# Side-chain substitutions in a minibinder against a thiol-disulfide isomerase

The target is a thiol-disulfide isomerase from Burkholderiaceae, possibly a single domain of a larger protein, and the binder is a 90-residue helical minibinder.

Target sequence: MAVYFPERDAAAIAAALRAHPEGRLVACLCAEWCGTCRDYLTVWREQAARHPDDCFVWVDIETHADALGDIDIENFPTVLVQDAAGGAPQFYGTLLPHADTLARLLGRGAAMPAGAEAPPDLLGWLNPDGSGRSQQGESGV

Starting binder sequence: MSKLLLKEADERKKRRRIRYTKLYVKHNFPREEKLRKRFERILEDAENDPSITADEVAAILLKMLEVVKKESSPEDYERFAEFLSRLLSQ

A model of the two together, with the target as the first chain:
Amino acid sequence: MAVYFPERDAAAIAAALRAHPEGRLVACLCAEWCGTCRDYLTVWREQAARHPDDCFVWVDIETHADALGDIDIENFPTVLVQDAAGGAPQFYGTLLPHADTLARLLGRGAAMPAGAEAPPDLLGWLNPDGSGRSQQGESGV
Amino acid sequence: MSKLLLKEADERKKRRRIRYTKLYVKHNFPREEKLRKRFERILEDAENDPSITADEVAAILLKMLEVVKKESSPEDYERFAEFLSRLLSQ
């Protein structure tokens, strides 16, 4: 499946982000104990299959509390979309837990709402070395 | 550890305990409206009281667990107990 979980797929996530620098990081912030989140994972997997150049990640906020820092989650699901190459996120906020809502967001229709809180630095956590600097500077091949 | 750093650490733990429990109550008691609203009020009052510590929040949450035991299903009690066990171990 194209959905990654950072607690077991860290290397695969970094590799996927490096392999598709034109793609996006698409992350869902959820919790294991949340019934809405468990139902939403099916929607997440369906969209991941439709977007093979994007890196879909499922982030449990209790499991990854240290990496996420002191974030203020207002509701679930909370979604982050940003370019794999970095920069300002395309979207960070709560979504209705529906397939068509996520599909429209990923169709490049959304911009960050005015006054939105800054997201956690997921890209820095999930791809800490970046592909360009360390790999270009090392001998090999 | 300085008194300021200890106070900041306590406040962070308090916020986490209150915020996660608010989310739990919202998403796991949809048909228990009176119980949900009662718990939401309790959590809001604790959030707005700067004298309440993270440990006192934990005591409040454990009292809420006892209410669930008395007023809701055994399944609801077991799920909430599991949630609190993870939350309060942090």

The site consists mostly of target loops and includes the aromatic W33 and F76 and the acidic E62, D70 and D72. The starting binder lays helix 1 across this surface, while helix 4 adds contacts with W33 and E62. All structures and changes in binding described here come from computation, not measurement. Each design is built on the running best and compared with it.

## The surface around target I61 and E62

Once Y20→I + K22→R + I52→K + P74→E is introduced, the starting design becomes a much tighter binder in the prediction. Binder Y20 packs against target I61 and E62, whereas the smaller isoleucine only grazes these residues and W33. The new R22 brushes target D72, and binder positions 52 and 74 have no lasting contact before or after. Elsewhere, binder K26 gains a hydrogen bond to the backbone of target E74, and binder H27 loses one to target T36. These modest shifts do not readily explain so large a gain, and no single substitution can be credited. All four are carried forward.

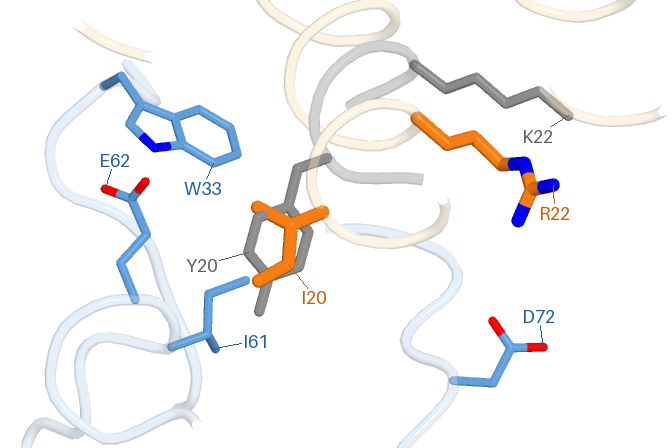
Binder Y20→I and K22→R near target W33, I61, E62 and D72, with old side chains in gray, new ones in orange and target residues in blue. Here and below, any dashes link polar atoms that lie close in one sampled model; the discussion ignores those that don't recur across predictions.

The R86→H form of the binder is predicted to grip the target less tightly. R86, on helix 4, forms a salt bridge with target E62, while histidine merely rests against it. Histidine is shorter and mostly uncharged, so the lost charge pair is the likely cause. The running best keeps R86.

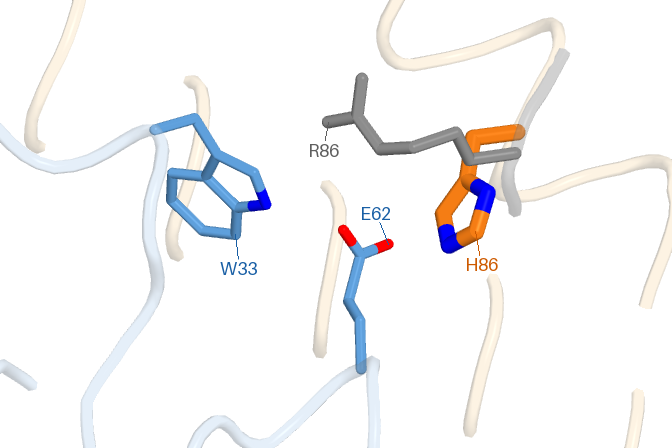
Binder R86→H with target W33 and E62.

## The aromatic patch at target W33 and F76

Relative to the running best, R15→H + K26→T + H27→Y + F83→R makes the modelled interaction much weaker. On helix 1, H15 gives up the arginine's salt bridge with target D70, and T26 loses the lysine's contacts with target E74 and N75. Y27 still packs against target C34 and F76, but its hydrogen bond goes to the F76 backbone instead of N75. On helix 4, R83 stays against target W33 and pairs with E62, while binder R86 loses its own bridge to that glutamate. The new charge pair thus appears only to replace an existing one. The set is dropped.

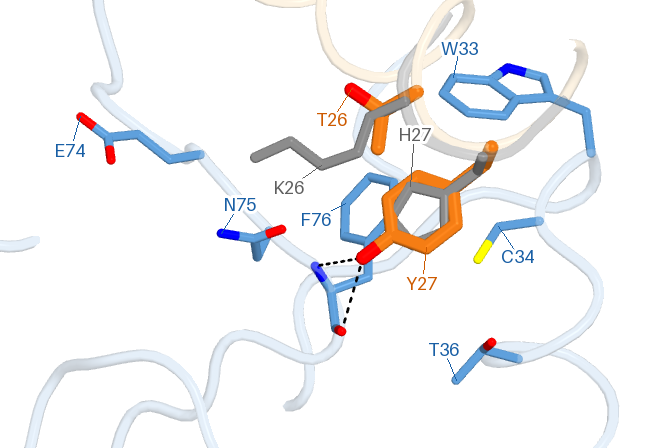
Binder H27→Y and K26→T among target W33, C34, T36, E74, N75 and F76.

Predicted engagement of the target by the Y24→F + N28→E + R79→K + F83→Q variant wanes sharply. Binder position 24 stays against target W33, but E28 packs there without the backbone hydrogen bond that asparagine makes. K79 loses the arginine's faint contact with W33, and Q83 touches the tryptophan while hydrogen bonding to target E62. Binder L23 loses contact with W33 as I20 settles against E62. Surrounding the indole ring with a carboxylate and an amide may be unfavorable, although the substitutions cannot be separated. None is retained.

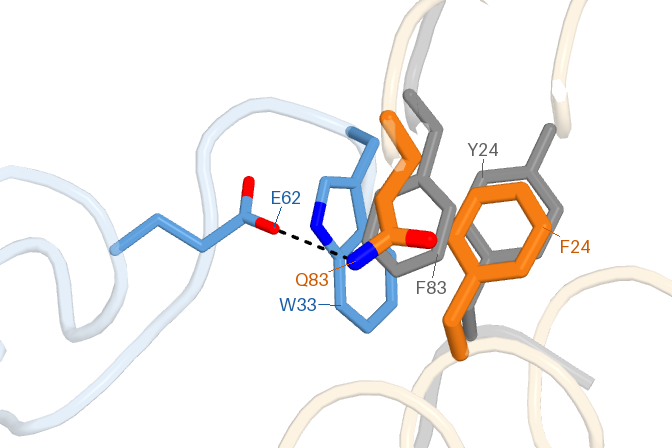
Binder F83→Q and Y24→F with target W33 and E62.

Carrying R15→W + R16→P + I20→A + Y24→W, the binder is expected to attach far less firmly, and no reliable bound arrangement emerges. The set removes two helix 1 arginines that pair with target D70 and D66, the second also packing against A65. It also shrinks position 20 and enlarges position 24, both beside target W33. Proline lacks a backbone amide hydrogen and could additionally distort the helix. The running best stands.

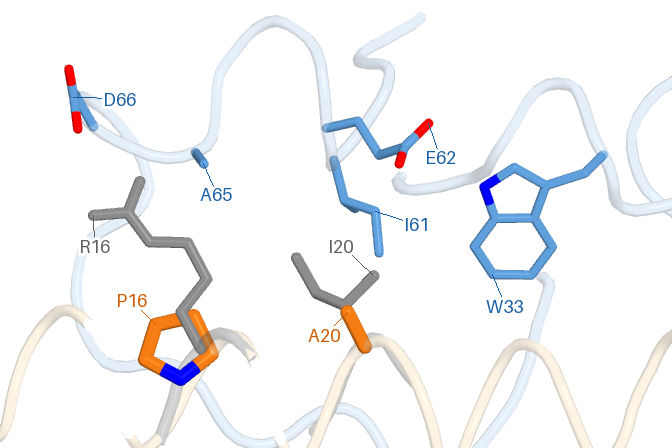
Binder R16→P and I20→A, overlaid on the earlier design's pose, near target W33, I61, E62, A65 and D66.

## The target loop from G69 to N75

Once I20→D + K26→L + S89→G is introduced, the design becomes a tighter binder by prediction. D20, like the isoleucine, only skims target W33 and I61, and binder position 89 stays out of contact. L26 packs against target N75 but cannot make the lysine's hydrogen bond to the E74 backbone. Binder R19 also rearranges, trading its salt bridges with target D70 and D72 for a hydrogen bond to the G69 backbone and packing against I73, while binder R12 comes to rest on D70. A closer fit to this loop may outweigh the lost charge pairs, but the responsible substitution is unknown. All three enter the running best.

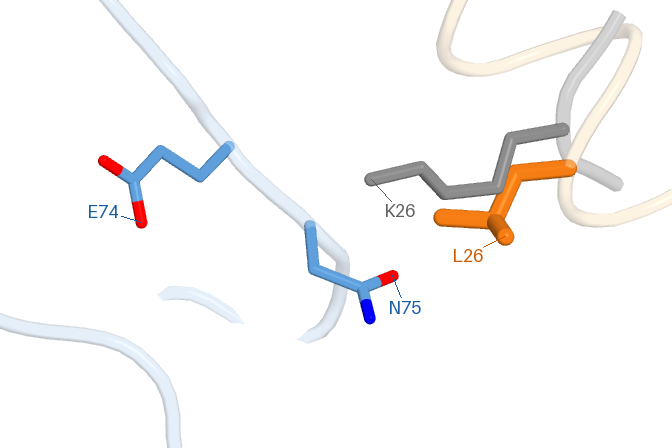
Binder K26→L beside target E74 and N75.

The R15→W form of the binder grips the target far less tightly in the model. R15 both packs against target D70 and forms a salt bridge with it, whereas tryptophan spreads over D70, I71 and D72 without offering a charge. Binder R12 takes up a bridge to D70 and binder D20 packs against target W33, but R19 loses its contacts with target G69 and I73. The bulky ring probably suits this acidic loop poorly and disturbs the seating of R19. R15 is kept.

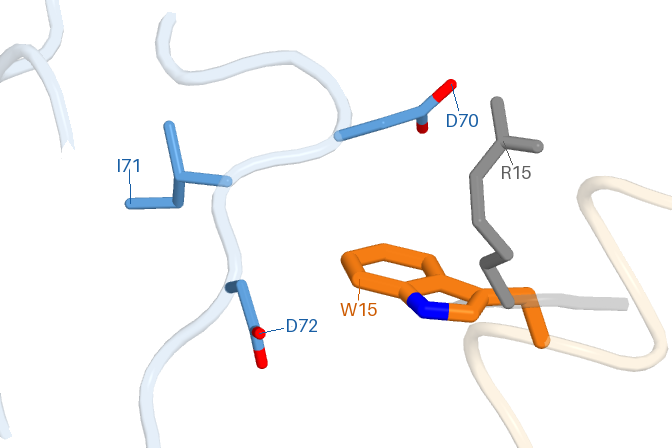
Binder R15→W against target D70, I71 and D72.

## Binder position 28 and target W33

Relative to the running best, N28→M makes the predicted interaction stronger. At this helix 1 position, asparagine hydrogen bonds to the backbone of target W33, while methionine packs against the residue. A flexible, nonpolar side chain plausibly complements the tryptophan well enough to offset both the lost hydrogen bond and the loss of binder L23's contact with W33. M28 is carried forward.

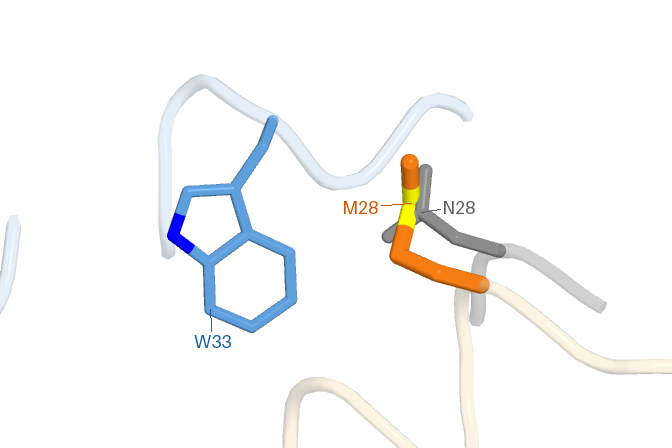
Binder N28→M beside target W33.

Modelled engagement of the target by the M28→F variant falls steeply. Methionine has a defined place against target W33, but with phenylalanine the complex has no dependable geometry. Hydrophobicity alone therefore seems insufficient, and the rigid ring may not fit where an unbranched chain can adapt. The running best retains M28.

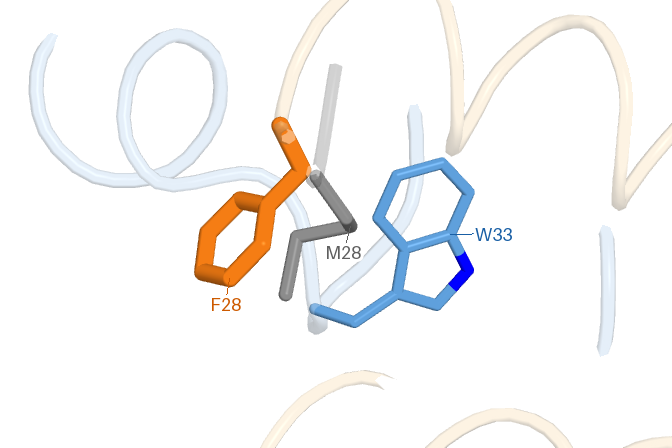
Binder M28→F beside target W33.

## The contact faces of helices 1 and 4

Carrying R12→Y + R15→T + L26→Y + R86→K, the binder is predicted to attach much less firmly, with no well-defined placement on the target. Both arginines that contact target D70 become neutral, and a larger ring replaces the leucine against target N75. K86 preserves the charge facing target E62 but has less reach than arginine. Stripping positive charge from around D70 is a plausible contributor, and the set is not adopted.

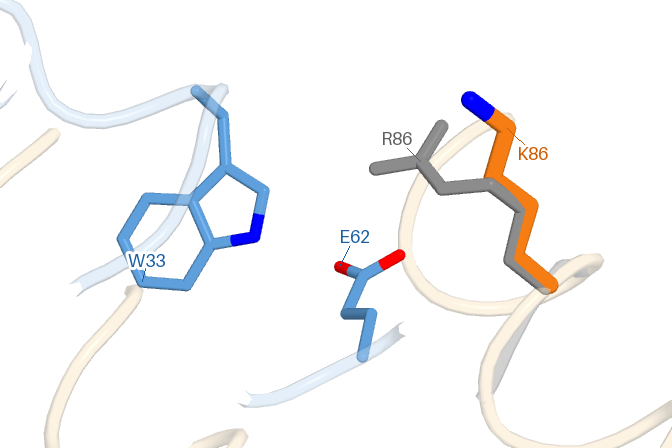
Binder R86→K, overlaid on the earlier design's pose, with target W33 and E62.

Once R16→E + R19→Y + H27→I + R86→K is introduced, the design becomes a far weaker binder in the computation and docks differently. E16 and K86 lose the arginines' contacts with target A65 and E62, respectively. Y19 hydrogen bonds to target N75 in place of arginine's bonds to the G69 and I71 backbone. I27 leaves the histidine's position at target C34, N75 and F76 and lies against L95, T101, R104 and L105, with a backbone hydrogen bond to R104. These new contacts appear not to compensate for the original ones, and the running best is unchanged.

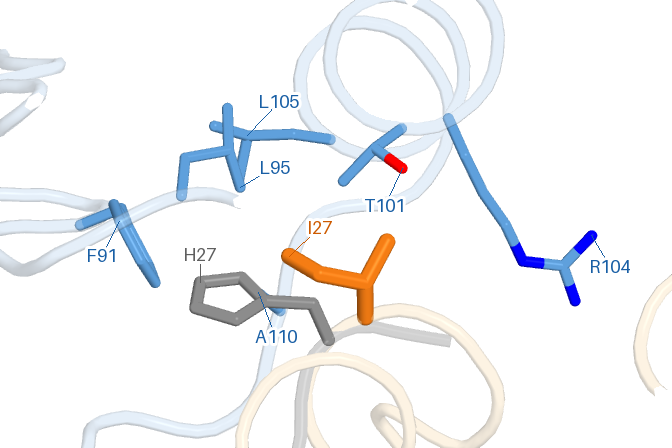
Binder H27→I, with the old binder overlaid on the new pose, near target F91, L95, T101, R104, L105 and A110.

The R19→L + H27→F + R86→I form is expected to grip the target much less tightly, and its position on the target is uncertain. Each substitution turns a polar contact residue into a hydrophobic one. The new side chains cannot hydrogen bond to the target's G69 and I71 backbone or to N75, nor pair with E62, which probably accounts for the decline. The set is discarded.

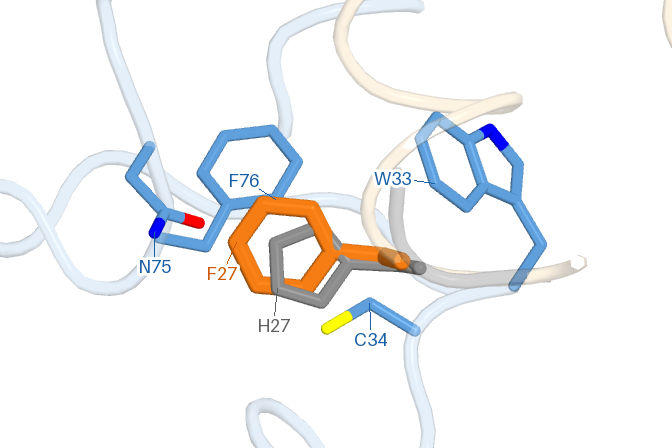
Binder H27→F, overlaid on the earlier design's pose, near target W33, C34, N75 and F76.

Relative to the running best, R15→D + Y24→W + H27→F + F83→W makes the computed interaction far weaker and leaves no credible docking. D15 puts a negative charge where arginine pairs with target D70, and F27 cannot keep the hydrogen bond to target N75. The tryptophans enlarge two binder residues that already pack against target W33. Repulsion and crowding could both contribute. None is carried forward.

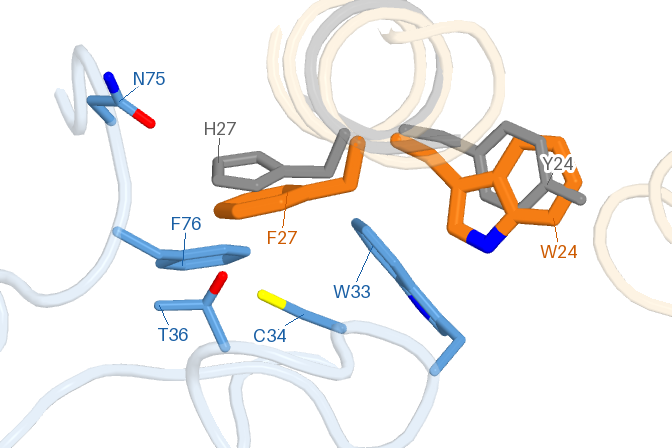
Binder H27→F and Y24→W, overlaid on the earlier design's pose, near target W33, C34, T36, N75 and F76.

Predicted engagement by the R12→K + M28→F + F83→N + R86→K variant declines greatly, and its binding mode is unresolved. The lysines keep the positive charges facing target D70 and E62, while N83 removes an aromatic partner of target W33. Because M28→F alone has a similarly large effect, this design says little about the other three substitutions. It is set aside.

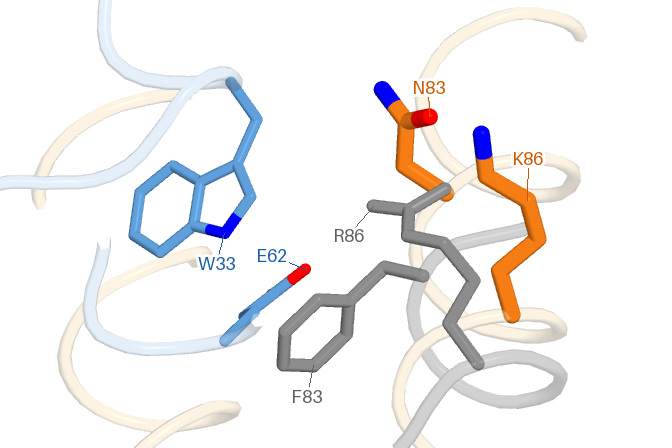
Binder F83→N and R86→K with target W33 and E62.

Carrying R15→L + R19→Q + R86→G, the binder attaches far less firmly in the model and finds no clear orientation. The set eliminates the salt bridges with target D70 and E62 and shortens the side chain that reaches the target's G69 and I71 backbone. Glycine may also destabilize helix 4. All three arginines remain in the running best.

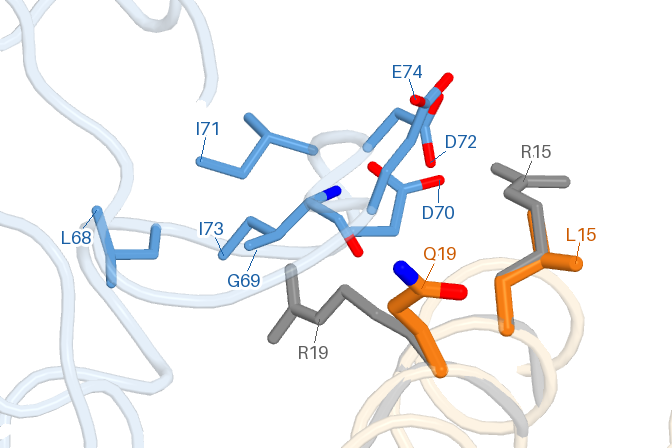
Binder R19→Q and R15→L, overlaid on the earlier design's pose, along target L68 to E74.

Once R19→N is introduced, the design is predicted to be a much weaker binder, without a trustworthy bound structure. Arginine packs against target I73 and hydrogen bonds to the backbone of G69 and I71. Asparagine can also donate hydrogen bonds, but it is neutral and probably too short to span these contacts. The leucine, glutamine and tyrosine variants agree with a need for arginine's length and charge, although each includes other substitutions. R19 is kept.

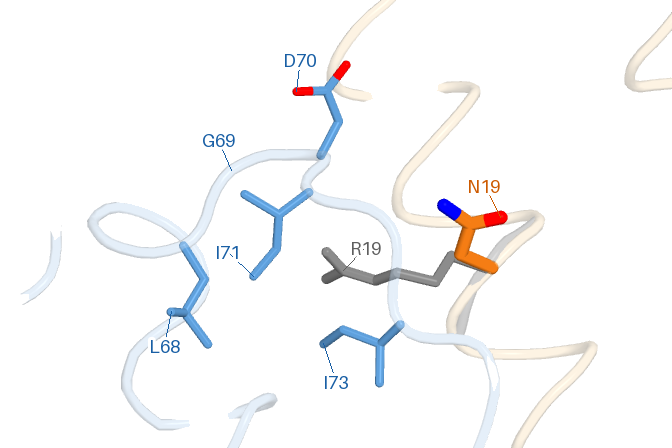
Binder R19→N, overlaid on the earlier design's pose, near target L68, G69, D70, I71 and I73.

## The interface as a whole

The best design overall is the one produced by N28→M, and it differs from the start by Y20→D + K22→R + K26→L + N28→M + I52→K + P74→E + S89→G. It is predicted to bind far more strongly than the starting design, with a confidently modelled interface.

Final binder sequence: MSKLLLKEADERKKRRRIRDTRLYVLHMFPREEKLRKRFERILEDAENDPSKTADEVAAILLKMLEVVKKESSEEDYERFAEFLSRLLGQ

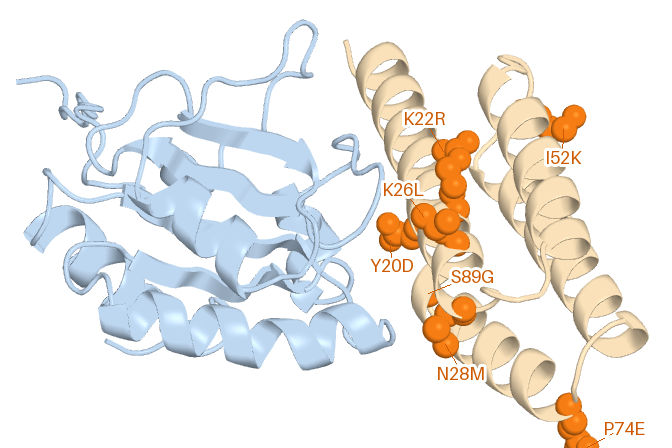
The whole final complex, with the target in pale blue, the binder in pale orange and side chains that differ from the start as orange spheres.

The predictions favor long, positively charged side chains at the acidic parts of this target. Binder R15 pairs with target D70, R19 holds the G69 and I71 backbone and packs against I73, and R86 pairs with E62. Single substitutions support all three. Binder R12 and R16 add packing against target D70 and A65.

At target W33, the predictions favor a flexible, nonpolar methionine at binder position 28, alongside the aromatic Y24 and F83. Binder L23 packs against target I73, N75 and F76, L26 against N75, and H27 combines packing on C34 and F76 with a hydrogen bond to N75. These neighbors are either unaltered or changed only in combination, so their requirements are less certain.

The substitutions to avoid, on this computed evidence, are neutral or acidic replacements for the three main arginines and a rigid ring at position 28. Replacing H27, or crowding target W33 with tryptophans, also warrants caution. The favored binder meets the target's acidic residues with arginine and covers its tryptophan without excess bulk.